Q: What is the starting design, and how does it sit on its target?

The target, a cytochrome c domain-containing protein from Myxococcia: MLLLPTMSNLAKADPEPKRPPPEAYALHCSGCHRLDGRGIPGIAPDLREIGVLLDVDGGRDYLGRVPGVAQAPVGDADLAALLNWVLTEIAHAPPDPAYTAREIAKLRAHPLRDPLAARRALLDPKP

The starting minibinder, 63 residues long: SYSPEDQRELAIIKRNMRKYYRRQGMPVPEEITNDDVKRMAQQFGPEGFYIMMLALAMDDDDQ

Predicted starting complex, target first:
Amino acid sequence: MLLLPTMSNLAKADPEPKRPPPEAYALHCSGCHRLDGRGIPGIAPDLREIGVLLDVDGGRDYLGRVPGVAQAPVGDADLAALLNWVLTEIAHAPPDPAYTAREIAKLRAHPLRDPLAARRALLDPKP
Amino acid sequence: SYSPEDQRELAIIKRNMRKYYRRQGMPVPEEITNDDVKRMAQQFGPEGFYIMMLALAMDDDDQ
């Protein structure tokens, strides 16, 4: 009797995202609230500039382990799609390979305890 | 002070912070200050926080 592997991509395959991509968001939502990702001085970085994180060792892992991503109340497939979209369309730095639901699940299981220190070490090792 | 675009972005972030609290089963504050936003962004990592706010903005929970 031959058993097919069931733990493969079928068992852990990315389900279809339940939400349209962010750019379709503005076209299909009435009353929707849309963030631009442009940054807010003193509070949030300009997402157009975060692609530099993909150029350093550990930066790809940081983006999946940073607590805001790891603890985001969305499924792994939707989160992977959002990250890929932000990096590709806002930051113009497509991740290669693209994030998958499987990779995101692994990364978000181990959230960073000190994301600011981790970020500093990746981008500027001197204090 | 913040530009009109920054004020709009902050208002959306604060609305999504309320959505986050509701989903966590936490009390939702009547007022969320810019300092509250900054503290949460530092706690969640600034990039991660912003990505979480985008994820919450995409979620249609007002049906």

A: The binder's first helix lies along the target loop from His33 to Pro41. Its third helix runs across a largely hydrophobic surface that includes target Leu47, Val69 and Leu82. All structures and binding effects described here are inferred by computation, not observed.

Q: What does the candidate R23Q+F44Y do?

A: It is expected to leave affinity about the same. Binder residue 23 only grazes target Pro73 either way. Tyr44 keeps phenylalanine's contacts with target Pro67 and Gly68, including a backbone hydrogen bond that needs no particular side chain.

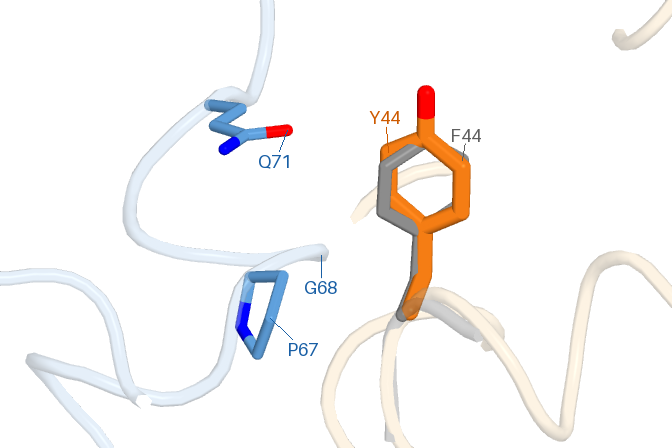
F44Y near target Pro67, Gly68 and Gln71, with the old side chain gray, the new one orange and target residues blue. Only one of the repeated predictions is pictured each time, with dashes for its possible hydrogen bonds; only those that persist from model to model count as bonds in the text.

Q: And Y2S+L10M?

A: No real change in affinity is predicted. Ser2 gives up tyrosine's contacts with target Ile40 and Pro41, while Met10 replaces leucine against Ile40. Tyr2 may be dispensable, though the pairing could mask offsetting effects.

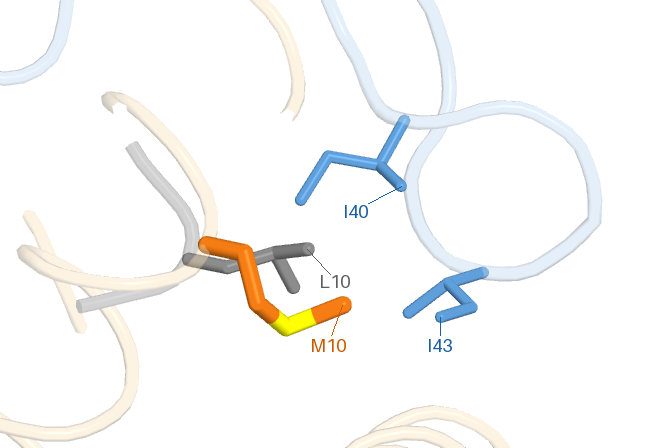
L10M with target Ile40 and Ile43.

Q: How does E47F fare?

A: It is expected to reduce affinity. Binder Glu47 hydrogen-bonds to target Tyr62 and forms a salt bridge with Arg119. Phenylalanine loses both and settles among target Leu63, Val69, Leu83 and Leu87, which apparently does not compensate.

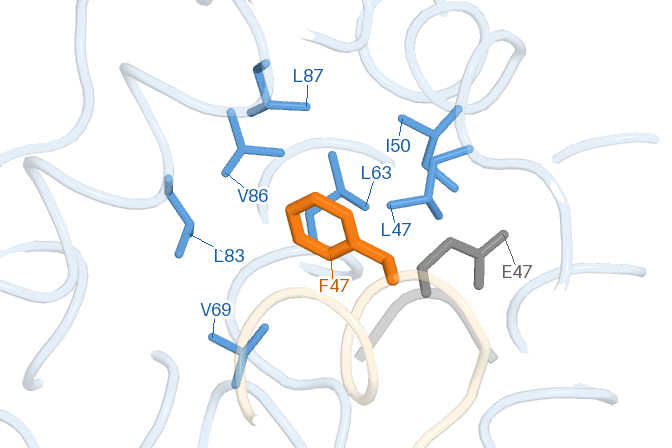
E47F with target Leu47, Ile50, Leu63, Val69, Leu83 and Leu87.

Q: What about M52T?

A: A reduction in affinity is expected. Binder Met52 rests against target Gly68 and Ala72. Threonine trades that packing for a hydrogen bond to the Gly68 backbone, and is probably too short to cover the same surface.

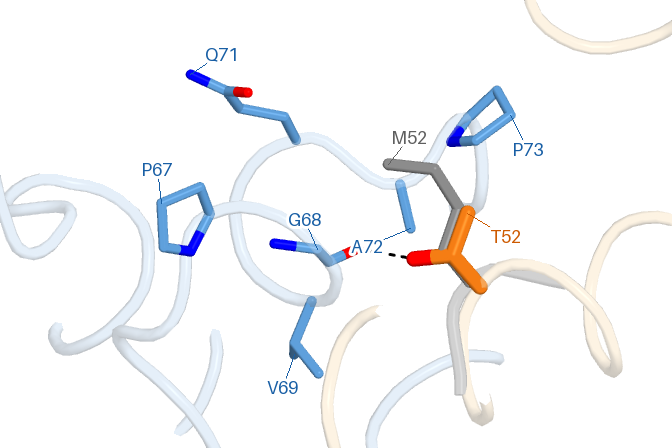
M52T with target Gly68, Ala72 and their neighbors.

Q: What happens with Y50M?

A: This mutation is expected to enhance affinity, and the candidate becomes the working design. Methionine keeps tyrosine's packing against target Gly37, Gly39, Ala44 and Leu47, but loses its hydrogen bonds to the Arg38 and Gly39 backbone. Binder Glu9 gains a bond to the Arg38 backbone. A flexible chain may fit this loop more easily than a ring.

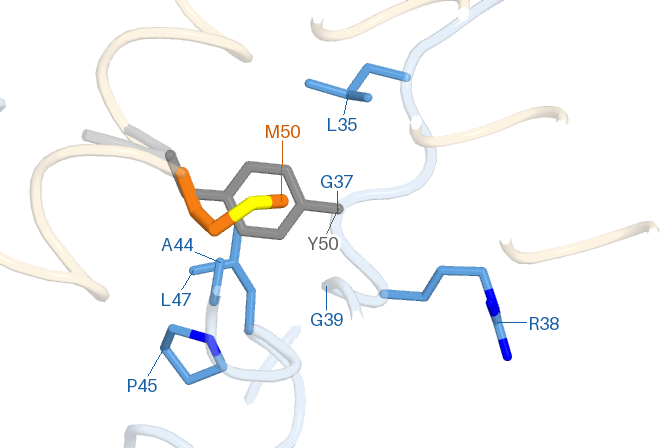
Y50M with target Gly37, Arg38, Gly39, Ala44 and Leu47.

Q: What does D59E do?

A: Predicted affinity hardly moves. Binder Asp59 forms a salt bridge with target Arg19, whereas the longer glutamate only brushes it, suggesting the bridge contributes little.

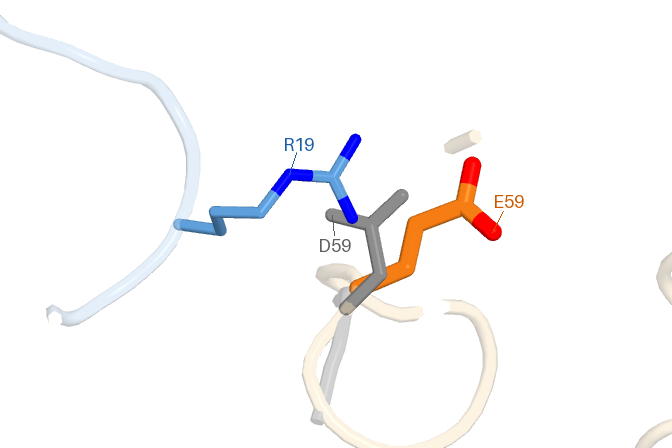
D59E with target Arg19.

Q: And V37N?

A: Affinity is expected to hold steady. Binder Val37 now skims target Ile43, and asparagine leans on Ile40 instead, with no evident advantage.

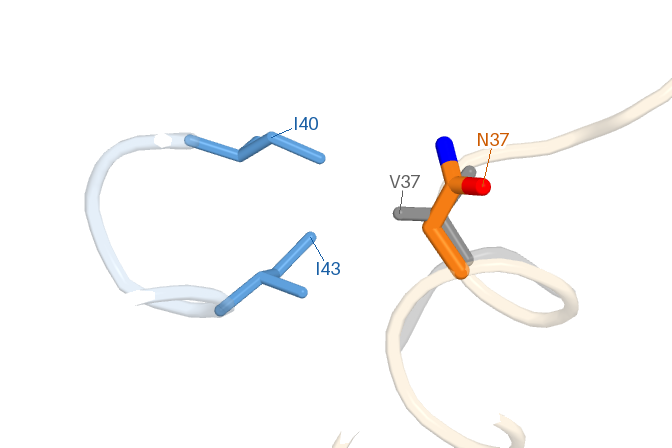
V37N with target Ile40 and Ile43.

Q: How about F49I?

A: The candidate is predicted to match the working design. Both side chains make only glancing contact with target Ala44, so the ring probably has little to offer there.

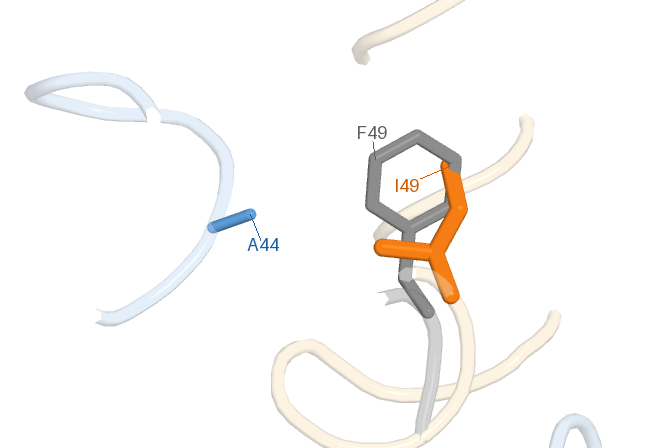
F49I with target Ala44.

Q: What follows from D59G?

A: Affinity is expected to stay much the same. Glycine abandons target Arg19 altogether, further evidence that this salt bridge is dispensable. Binder Asp59 stays.

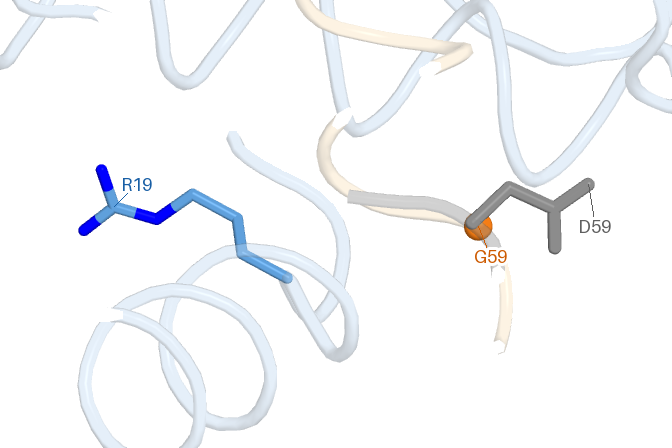
D59G with target Arg19.

Q: What does M50F do?

A: It is expected to reduce affinity. Phenylalanine keeps target Leu47 and reaches Pro45, but loses Gly37, Gly39 and Ala44, and the binder sits differently. A rigid ring seems to fit poorly here, and this one lacks the hydroxyl that may have held tyrosine against the loop.

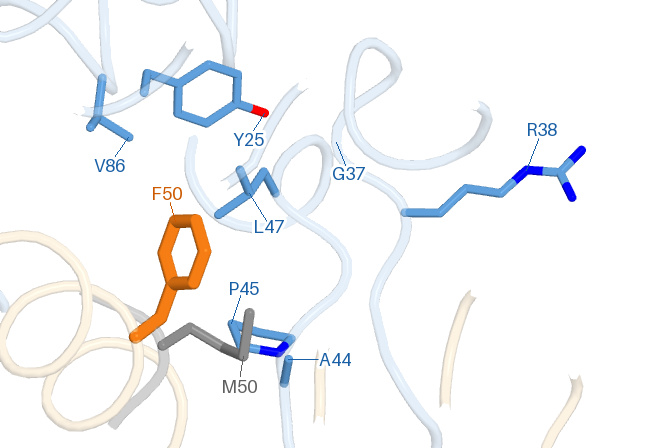
M50F with target Gly37, Ala44, Pro45 and Leu47.

Q: And E5D?

A: Little difference in affinity is expected. In the working design, binder Glu5 forms a salt bridge with target Arg38. The shorter aspartate scarcely reaches it, so this pairing also appears optional.

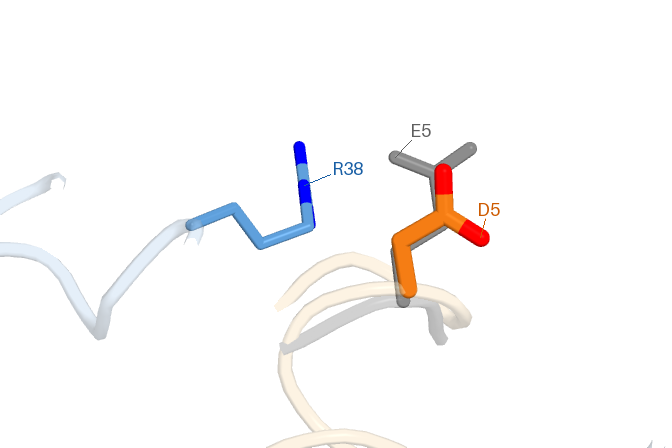
E5D with target Arg38.

Q: What about A55F?

A: Predicted affinity is essentially unchanged. Binder Ala55 lightly touches target Val74 and Leu82, while phenylalanine lies against both and against Pro73. The contacts do not explain why this brings no gain.

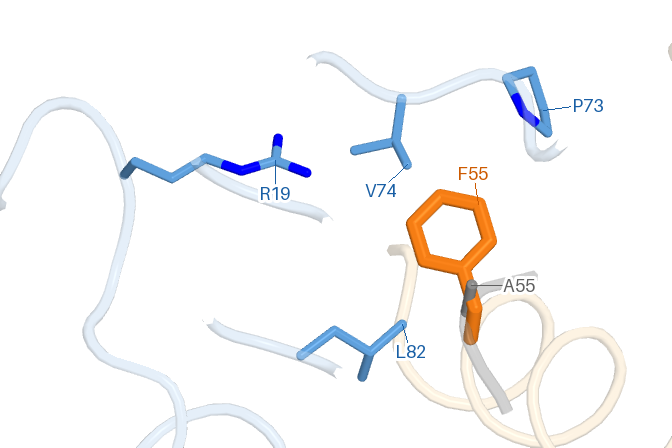
A55F with target Pro73, Val74 and Leu82.

Q: How does E47R fare?

A: It is expected to reduce affinity sharply. The hydrogen bond to target Tyr62 disappears, and the salt bridge with target Arg119 gives way to two positive charges side by side, which likely repel.

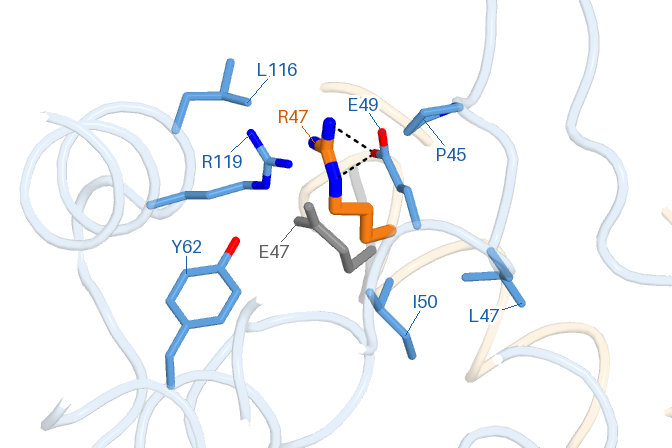
E47R with target Pro45, Ile50, Tyr62 and Arg119.

Q: And L56Y?

A: No appreciable effect on affinity is expected. Tyrosine sits against target Pro73 as leucine does, and its ring finds no additional partner.

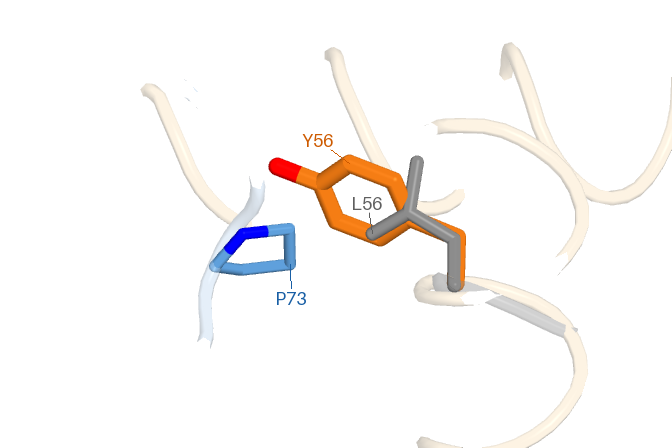
L56Y with target Pro73.

Q: What happens with D60L?

A: Enhanced affinity is expected, making this the working design, with Y50M retained. Binder Asp60, in the tail after the third helix, has no lasting partner on the target. Leucine nestles against target Val74, Asp78 and Leu82. It probably helps by burying hydrophobic surface, and perhaps by removing a negative charge near Asp78.

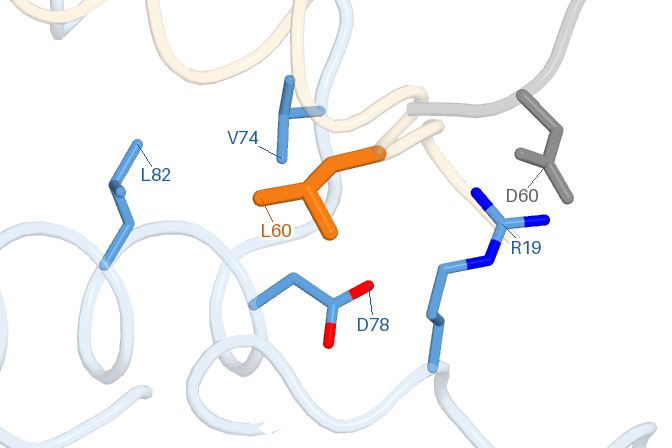
D60L with target Val74, Asp78 and Leu82, the old binder laid onto the new pose.

Q: What does G48D do?

A: A large reduction in affinity is expected. Binder Gly48 lies in light contact with target Val66, Gly68 and Val69. Aspartate presses against Val66 and hydrogen-bonds to the Gly68 and Val69 backbone, but the binder moves, and its Glu9 loses bonds to the Asp36 and Gly37 backbone. There seems to be too little room for a charged side chain.

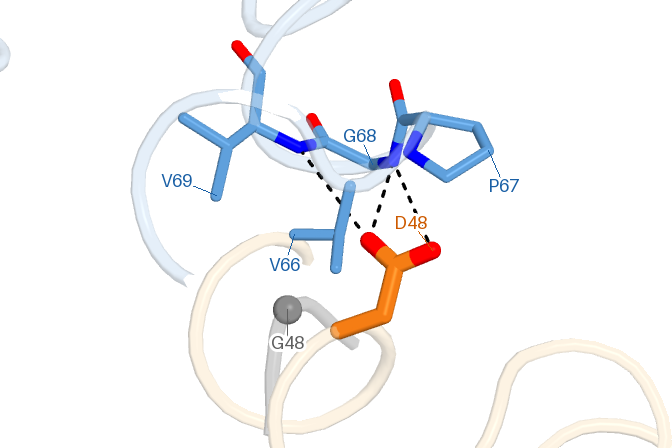
G48D with target Val66, Pro67, Gly68 and Val69.

Q: How about E47L?

A: This is expected to reduce affinity greatly. Leucine turns toward target Leu63, Val69, Leu83 and Leu87, and the binder repositions. Like phenylalanine and arginine, it forfeits the bonds to target Tyr62 and Arg119, suggesting that the carboxylate is what matters.

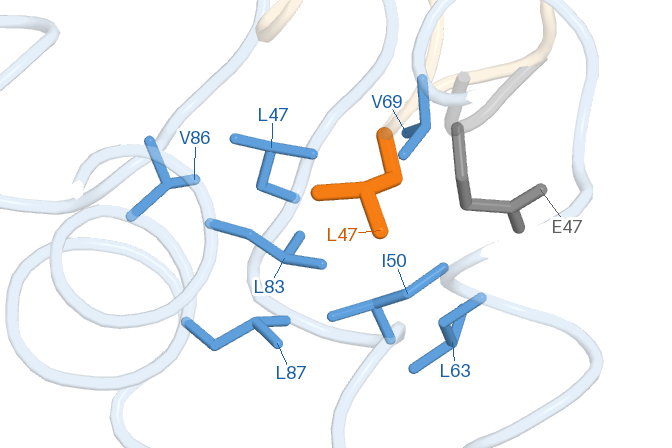
E47L with target Leu63, Val69, Leu83 and Leu87.

Q: And R23L+P46G?

A: Together they are expected to enhance affinity, and both enter the working design. Leu23 loses the hydrogen bond that arginine now makes to the target Pro73 backbone. Gly46 gives up proline's packing against target Leu116 and Arg119, and only grazes Pro45. Elsewhere, binder Ile51 reaches target Leu47, and binder Asp62 bonds to the Pro73 backbone. The mutated residues' own contacts do not explain the gain, and neither can be credited alone.

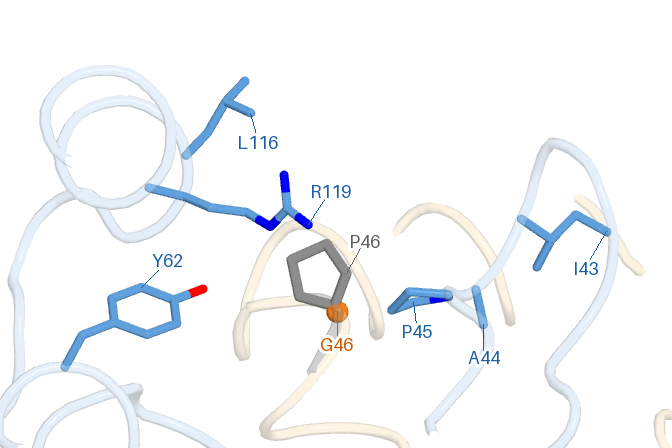
P46G with target Pro45, Leu116 and Arg119.

Q: Which design is best overall?

A: The one carrying R23L+P46G+Y50M+D60L. It is expected to bind far more strongly than the starting design, and its interface is predicted with confidence.

Its sequence: SYSPEDQRELAIIKRNMRKYYRLQGMPVPEEITNDDVKRMAQQFGGEGFMIMMLALAMDLDDQ

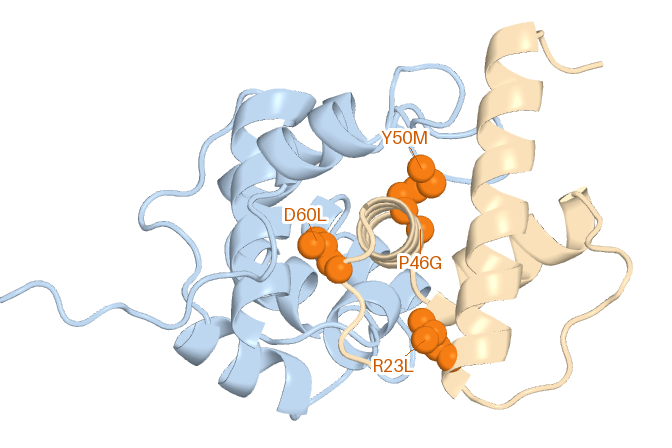
The final complex, with the target pale blue, the binder pale orange and side chains that differ from the start as orange spheres.

Q: What does this target want from a binder?

A: The predictions favor a third helix with glutamate at binder position 47, facing target Tyr62 and Arg119, and glycine at 48 beside the target's Val66 to Val69 stretch. They prefer flexible methionine at 50, a long hydrophobic chain at 52, and leucine at 60 against target Val74 and Leu82. Leu23 and Gly46 are supported only as a pair.

Binder Arg8, Glu9 and Ile12 hold the target loop around Leu35, while Ile51, Leu54 and Met58 cover hydrophobic surface, although none of these is varied. Positions 5, 37, 49, 55, 56 and 59 tolerate the mutations tried without a predicted gain.

The changes to avoid are a hydrophobic or positive residue at 47, aspartate at 48, an aromatic ring at 50 and a short polar chain at 52. New hydrogen bonds or extra packing are not enough if they cost the contacts that seat the binder.